# Fitting a minibinder to the DEUBAD domain of ADRM1

The target was the DEUBAD domain of human ADRM1, a ubiquitin receptor of the proteasome. Its binding site was a largely hydrophobic surface built from several helices, with polar side chains and loops around the edges.

Target sequence: PAGPAGGQQVDLASVLTPEIMAPILANADVQERLLPYLPSGESLPQTADEIQNTLTSPQFQQALGMFSAALASGQLGPLMCQFGLPAEAVEAANKGDVEAFAKAMQNNAKPEQKE

Starting binder, 71 residues long: GKKYTLEEEKKLAIEIYRKMFEKKLGRKISDEEFKEIELENEGFAKLIEKSEVPLLIVMILGILDIFIENN

Predicted complex (target, then binder):
Amino acid sequence: PAGPAGGQQVDLASVLTPEIMAPILANADVQERLLPYLPSGESLPQTADEIQNTLTSPQFQQALGMFSAALASGQLGPLMCQFGLPAEAVEAANKGDVEAFAKAMQNNAKPEQKE
Amino acid sequence: GKKYTLEEEKKLAIEIYRKMFEKKLGRKISDEEFKEIELENEGFAKLIEKSEVPLLIVMILGILDIFIENN
Repeated sequence: PAGPAGGQQVDLASVLTPEIMAPILANADVQERLLPYLPSGESLPQTADEIQNTLTSPQFQQALGMFSAALASGQLGPLMCQFGLPAEAVEAANKGDVEAFAKAMQNNAKPEQKE
Repeated sequence: GKKYTLEEEKKLAIEIYRKMFEKKLGRKISDEEFKEIELENEGFAKLIEKSEVPLLIVMILGILDIFIENN
């Protein structure tokens, strides 16, 4: 069945695409840091494929939706600030603007960009 | 692998969340300090408590944290 005809709700899942996640998944240090969150609990087959399967799972999409709703409520700004996210992302979180939050994260993820 | 009950997942998620703050601060934090952090971030604490997928909720925070460290 096709998804419901949606409003213009933007959640974190609609901005966190495989293209955005690919550089994260390619980093072996990142893969090791994600191991505690994975449902298998095993240290072995925590390959990029297995991590990608989790990130595309319905359960993860549900979690992204819930996280995005919390962002949209404007209550996560202090947490984002405490975790050292860029000022633009913190401002977006304080406004409850999930799309601006995701764009701010993308803009500040390239440490050696010209601007 | 093993299955965790929802209550076990919530407890694990809270412990991971607490450890994330300890890593950010570079030290252990007391129960009182963590309670203050939860009160300051009541929306996120409630999100974990009401979620059917609390480990994945905390995983998203961990991804954001890792994303910043890789900048």

The binder's fourth helix made most of the contacts, flanked by its first and third. A script chose the changes, and each design was built on and compared with the best so far, called the current lead. All structures and outcomes here were predicted by computation, not measured, and real binding may differ.

## The fourth helix and its neighbours

The first design changed Glu40 to Lys, Leu64 to Ile and Asp65 to Ile. Glu40, in the second helix, had hydrogen-bonded to target Gln82, while Leu64 and Asp65, in the fourth, touched target Phe67 and Phe83 respectively. Predicted binding was essentially unchanged. Ile64 also reached target Phe101 and Met105, but Lys40 lost the hydrogen bond, so gains and losses may have cancelled.

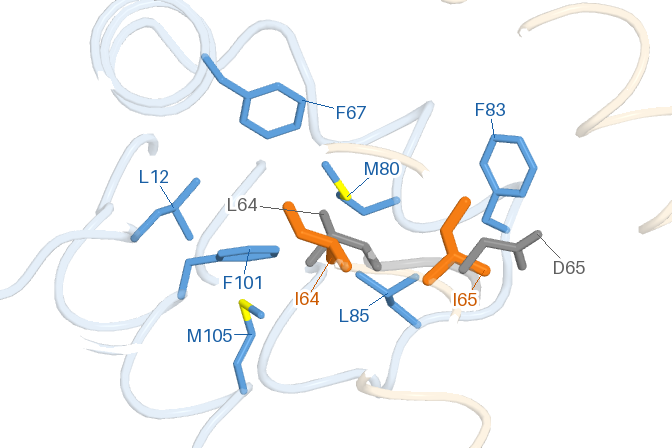
Leu64 to Ile and Asp65 to Ile near target Phe67, Phe83 and Phe101, with old side chains gray, new ones orange and target residues blue. In every panel, a dashed line is a polar contact in that particular model; the text counts only contacts that most of the models share.

Next, along the fourth helix, came Leu56 to Tyr, Ile63 to Leu and Phe67 to Met. Leu56 had touched target Gln59 and Phe60, Ile63 target Met21 and Phe60, and the binder's Phe67 target Ile24, Met105 and Ala109. The design scored level with the start. Leu63 added target Leu34, and Met67 shifted to target Val15, Ile20 and Met21, apparently trading one hydrophobic patch for another.

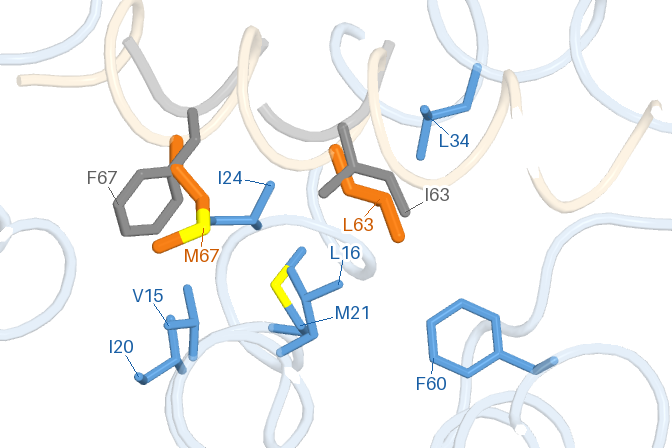
Phe67 to Met and Ile63 to Leu among target Val15, Ile20, Met21 and Leu34.

Leu56 to Tyr was then combined with Met20 to Leu and Lys23 to Arg in the first helix. Met20 had rested against target Tyr37 and Phe83, and Lys23 lay near the likewise positive target Arg33. Predicted affinity hardly moved. Tyr56 hydrogen-bonded to target Glu42, while the two conservative changes preserved both the packing and the likely charge repulsion.

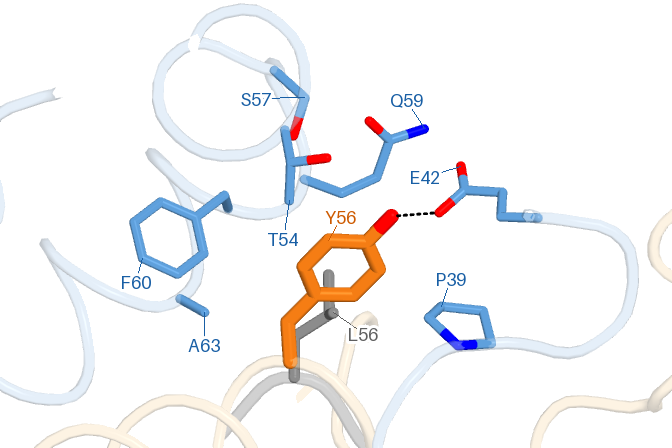
Leu56 to Tyr beside target Pro39, Glu42, Gln59 and Phe60.

Another design joined Lys23 to Gln and Asp65 to Ile with Met59 to Phe, replacing a methionine that touched target Leu34, Tyr37, Leu38 and Phe60. The calculation showed no real preference. Gln23 hydrogen-bonded to target Tyr37, but Phe59 retained only target Leu38, perhaps offsetting any relief from charge repulsion.

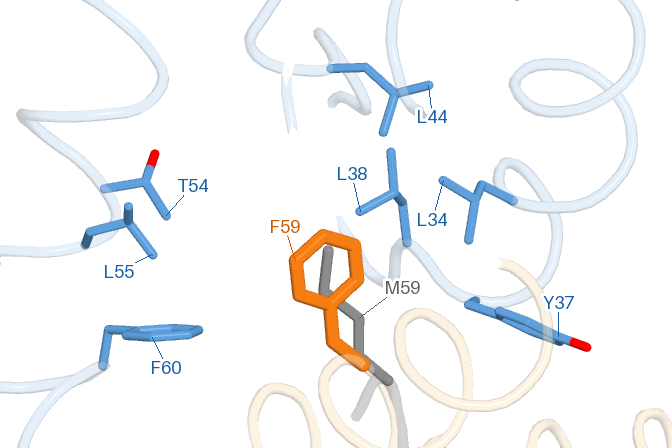
Met59 to Phe among target Leu34, Tyr37, Leu38 and Phe60.

Glu40 to Gln, Asp65 to Tyr and Phe67 to Arg altered residues facing target Gln82, Phe83 and the Ile24 patch respectively. This design scored far below the start and could not be placed confidently on the target. The cost of putting a charged arginine among hydrophobic groups was a plausible cause, though that change was not tested alone.

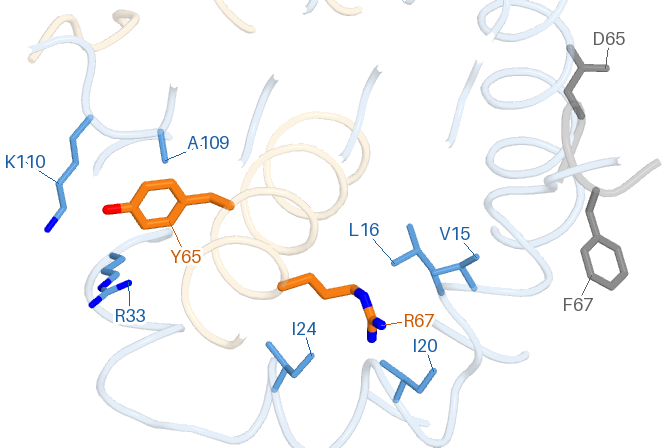
Phe67 to Arg and Asp65 to Tyr near target Ile20, Ile24 and Arg33, with the old binder laid onto the new pose.

Gly43 to Leu, Ile66 to Met and Asn71 to Leu followed. Gly43, in the third helix, had only grazed the target; Ile66 touched target Val30, Arg33 and Leu34, and the terminal Asn71 target Ala109. Predicted binding stayed about the same. Met66 kept those partners, Leu43 reached target Ala70 and Gln75, and Leu71 added target Asn108 and Pro111, contacts possibly too peripheral to matter.

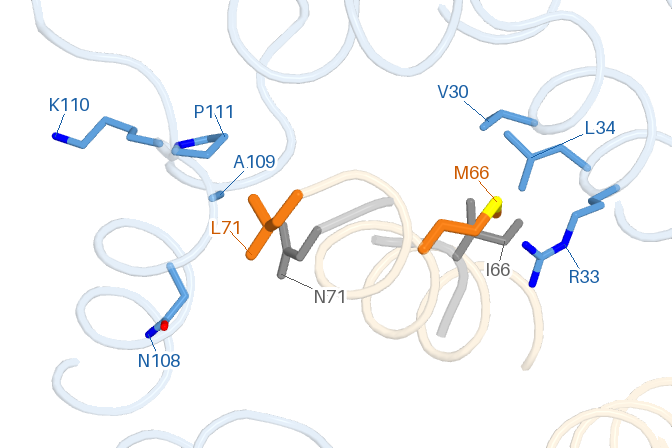
Ile66 to Met and Asn71 to Leu near target Val30, Arg33, Asn108 and Ala109.

The next changes were Tyr17 to Trp, Leu39 to Lys and Val53 to Tyr. Tyr17 had touched target Leu79, Leu39 had no stable partner, and Val53, in the loop before the fourth helix, met target Gln62 and Ala63. Predicted affinity was similar, leaving the start as the current lead. Trp17 kept its partner and Tyr53 lay against target Gln59 and Gln62, so the added bulk seemed to buy little.

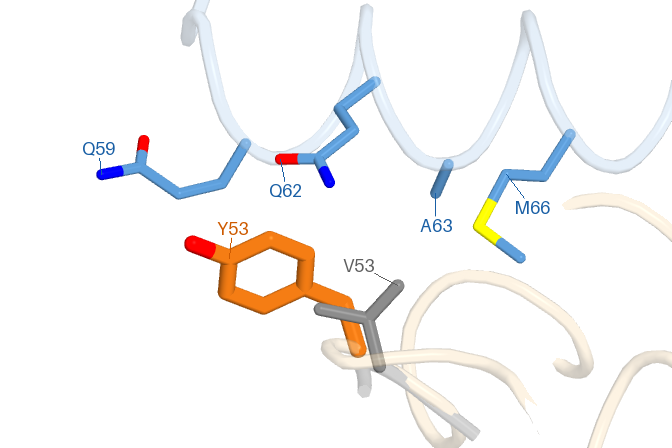
Val53 to Tyr beside target Gln59, Gln62, Ala63 and Met66.

Ile63 to Leu and Phe67 to Met, facing target Met21 and Ile24 respectively, then returned without the change at position 56. The pair scored slightly above the start and became the current lead. Leu63 added target Leu16 and Leu34, while Met67 touched target Val15 and Ala109. Leucine branches farther from the backbone than isoleucine and may have fitted this pocket better, but the credit belonged to the pair.

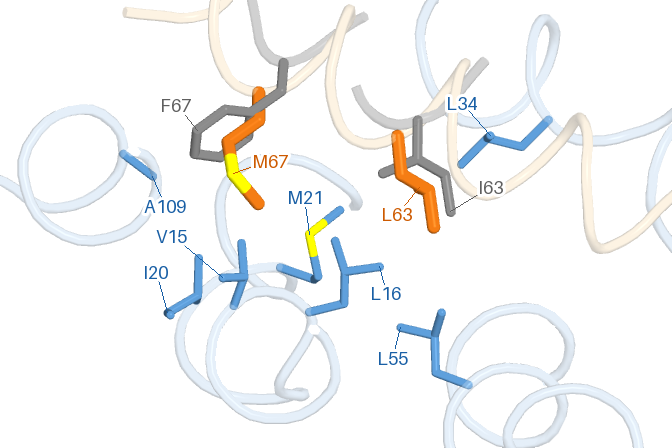
Phe67 to Met and Ile63 to Leu among target Val15, Leu16, Leu34 and Ala109.

## The polar rim and the adjoining core

On this background came Lys23 to Arg, Val53 to Phe and Gly62 to Asp. Lys23 had been near target Arg33, Val53 against target Gln62 and Ala63, and Gly62 just within reach of target Tyr37. Predicted binding was slightly stronger, and all three were kept. Asp62 formed a salt bridge with target Arg33 and a hydrogen bond with target Tyr37, while Phe53 lay against target Gln59 and Gln62. The new polar pairing was a likely contributor.

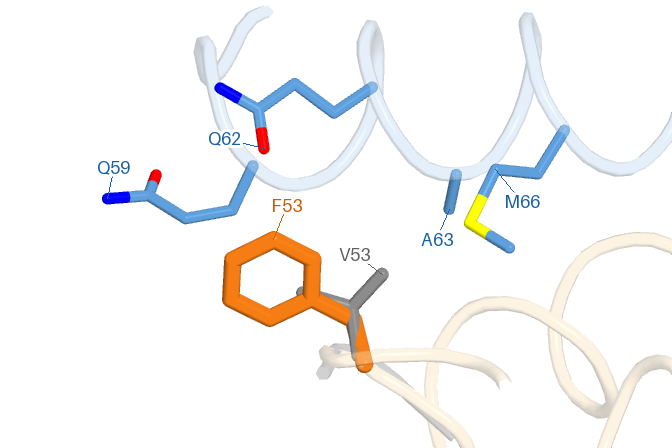
Val53 to Phe beside target Gln59, Gln62, Ala63 and Met66.

Arg23 to Glu, beside target Arg33, was tried with Leu63 to Lys and Ile68 to Val. Leu63 had nestled among target Leu16, Met21, Leu34 and Phe60, and Ile68 against target Leu85, Pro86 and Met105. The calculation strongly disfavored this design and gave no reliable arrangement of the complex. The likeliest culprit was Lys63, since burying a charge strips away its water without offering a replacement.

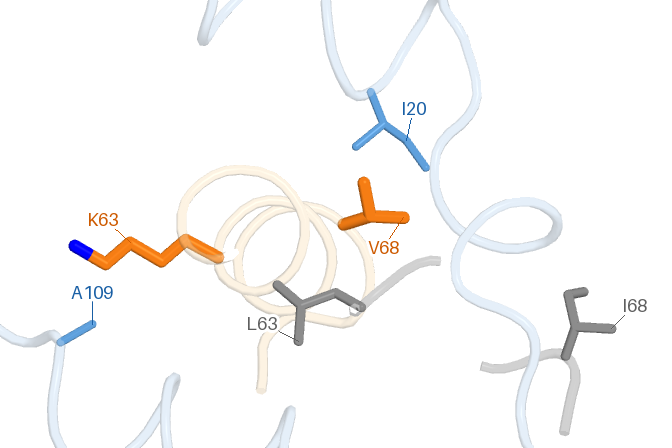
Leu63 to Lys and Ile68 to Val with target Ile20 and Ala109, the old binder superimposed on the new pose.

The following design changed Phe53 to Tyr, Leu61 to Tyr and Asn70 to His. Phe53 had touched target Gln59 and Gln62, Leu61 target Leu79 and Phe83, and Asn70 only brushed target Ile24. Predicted affinity was lower. Tyr61 added contacts, including a hydrogen bond to the backbone of target Leu79, but binder Phe21 and Phe44 lost their packing against target Leu79 and Phe67 respectively. The larger ring may have crowded its neighbours.

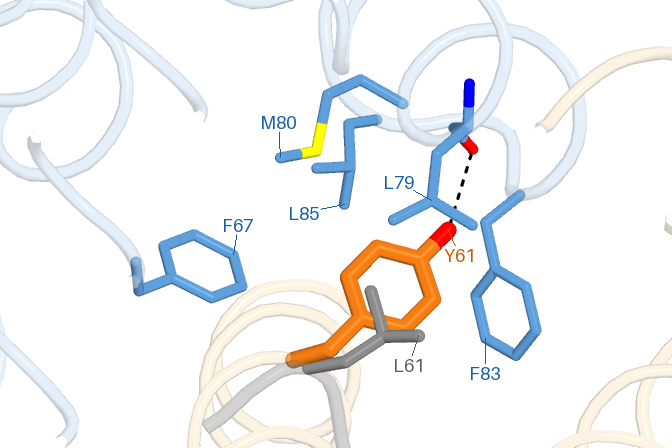
Leu61 to Tyr among target Phe67, Leu79, Met80 and Phe83.

Arg23 to Asp, Glu40 to Leu and Ile68 to Phe replaced residues touching target Arg33, Gln82 and the Leu85 patch respectively. The result scored alongside the current lead. Phe68 reached farther, to target Ala89, Ala104 and Asn108, but Asp23 found no lasting partner and Leu40 gave up a hydrogen bond, which may have evened the balance.

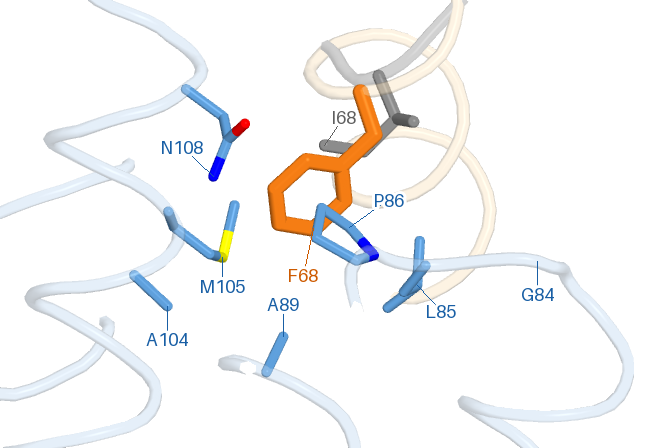
Ile68 to Phe among target Leu85, Pro86, Ala89 and Met105.

Met59 to Leu was paired with Asn70 to Ser. In the current lead, Met59 touched target Tyr37, Thr54 and Phe60, while Asn70 skimmed target Ile24. Predicted binding was effectively unchanged. Leu59 held both aromatic partners and Ser70 remained marginal, suggesting that either aliphatic side chain could serve at position 59.

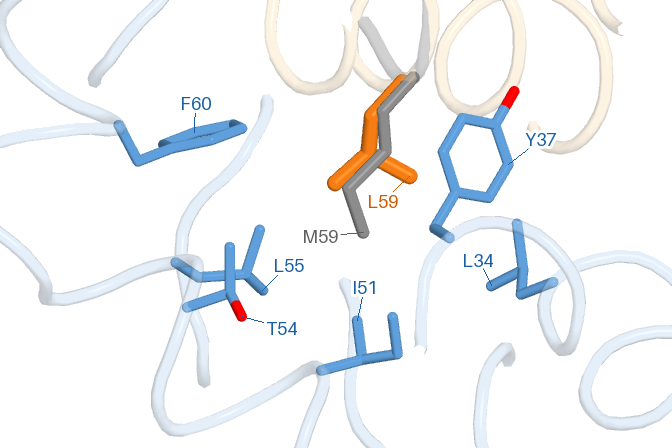
Met59 to Leu beside target Tyr37, Thr54 and Phe60.

Tyr17 to Met, Glu40 to Gln and Phe53 to Asn changed the partners of target Leu79, Gln82 and the Gln59–Gln62 edge respectively. The calculation neither favored nor disfavored them. Met17 lost steady contact, Gln40 preserved the hydrogen bond, and Asn53 retained target Gln59. Neither aromatic ring therefore seemed essential.

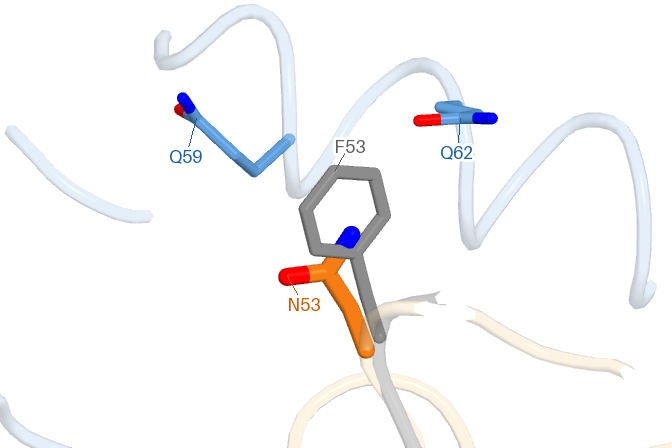
Phe53 to Asn beside target Gln59 and Gln62.

## The two ends of the fourth helix

The next design changed Leu56 to Tyr, Asp65 to Ile and Met67 to Leu. Leu56 had touched target Gln59 and Phe60, Asp65 now made a salt bridge to target Arg33 besides touching target Phe83, and Met67 met target Val15, Met21 and Ala109. Predicted binding improved, making this the current lead. Tyr56 added target Thr54, Ile65 offered target Phe83 a nonpolar surface, and Leu67 made only light contacts. Binder Asp62 may have made the charge at 65 dispensable, but the contacts did not clearly explain the gain.

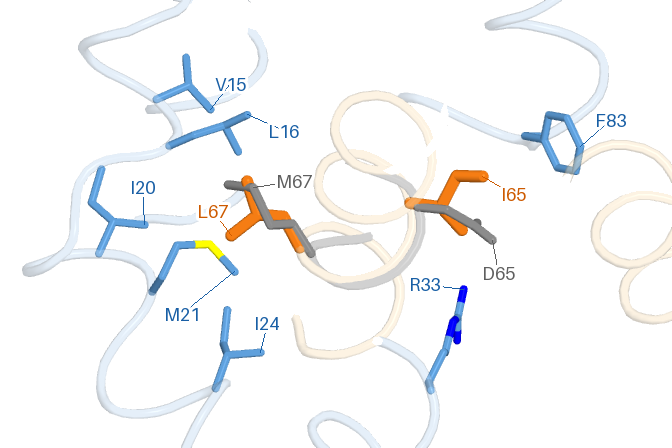
Met67 to Leu and Asp65 to Ile near target Val15, Ile20, Arg33 and Phe83.

Ile16 to Gln, Leu55 to Arg and Ile68 to Val came next. Ile16 had packed against target Pro36 and Tyr37, which Leu55 scarcely reached, and Ile68 against target Pro86 and Met105. Predicted affinity was higher, and these changes were carried forward. Gln16 kept the same partners, Val68 touched target Leu85, and Arg55 lay along target Tyr37 while hydrogen-bonding to the backbone of target Pro36 and Leu38. Arginine's long reach and hydrogen-bond donors probably helped, although no design isolated it.

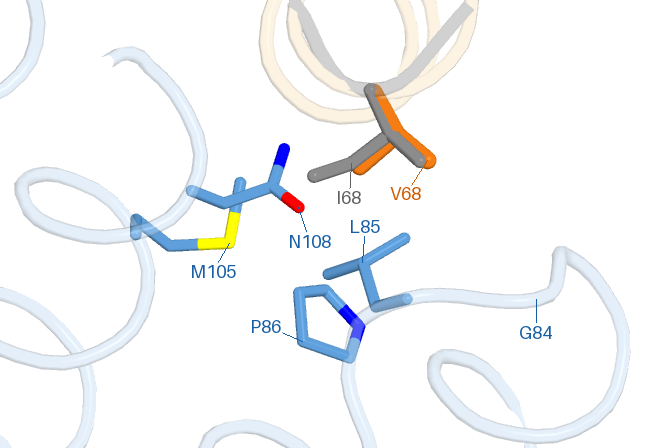
Ile68 to Val near target Leu85, Pro86 and Met105.

Tyr56 to Phe, Met59 to Tyr and Ile60 to Val all altered neighbours of target Phe60; Ile60 had also touched target Ala63, Leu64 and Phe67. The design scored about even with the current lead and was not kept. Tyr59 gained target Leu34 and a hydrogen bond to target Thr54, perhaps balanced by the shorter Val60 losing target Ala63.

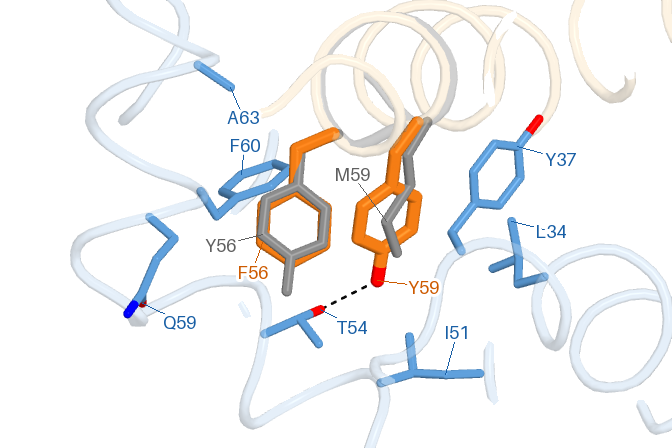
Met59 to Tyr and Tyr56 to Phe among target Leu34, Tyr37, Thr54 and Phe60.

## The whole interface

The best design overall carried Gln16, Arg23, Phe53, Arg55, Tyr56, Asp62, Leu63, Ile65, Leu67 and Val68. It scored far above the start, with a confidently predicted interface.

Final sequence: GKKYTLEEEKKLAIEQYRKMFERKLGRKISDEEFKEIELENEGFAKLIEKSEFPRYIVMILDLLIILVENN

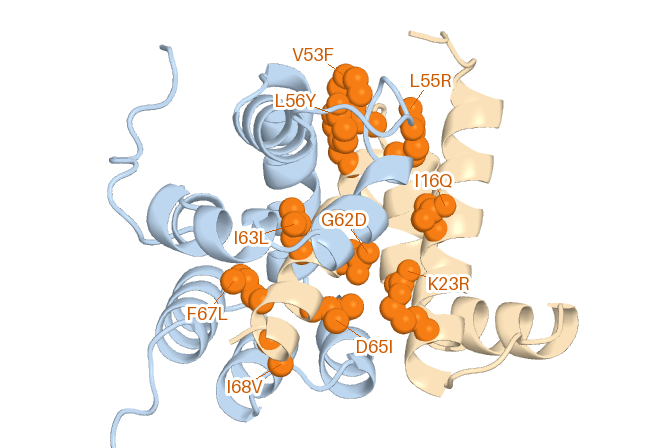
The final complex, with the target pale blue, the binder pale orange and side chains that differ from the start as orange spheres.

The predictions favored a hydrophobic fourth helix, with binder positions 59, 60, 63 and 64 covering the surface around target Phe60 and Phe67, Leu61 against target Leu79, and nonpolar residues from 65 to 68. Binder Phe21 and Phe44, never varied, packed alongside. At the rim, the favored combinations included Asp62 paired with target Arg33 and Tyr37, Arg55 bonded to the target backbone, and an aromatic ring at 56. Binder positions 17, 23, 40 and 53 appeared more tolerant.

The calculation disfavored designs with a positive charge at 63 or 67, or a bulky tyrosine at 61, though each came with other changes. Extra contacts alone often left predicted binding unchanged. Overall, the predictions favored a well-fitted, uncharged core, with polar side chains placed where the target offered them partners.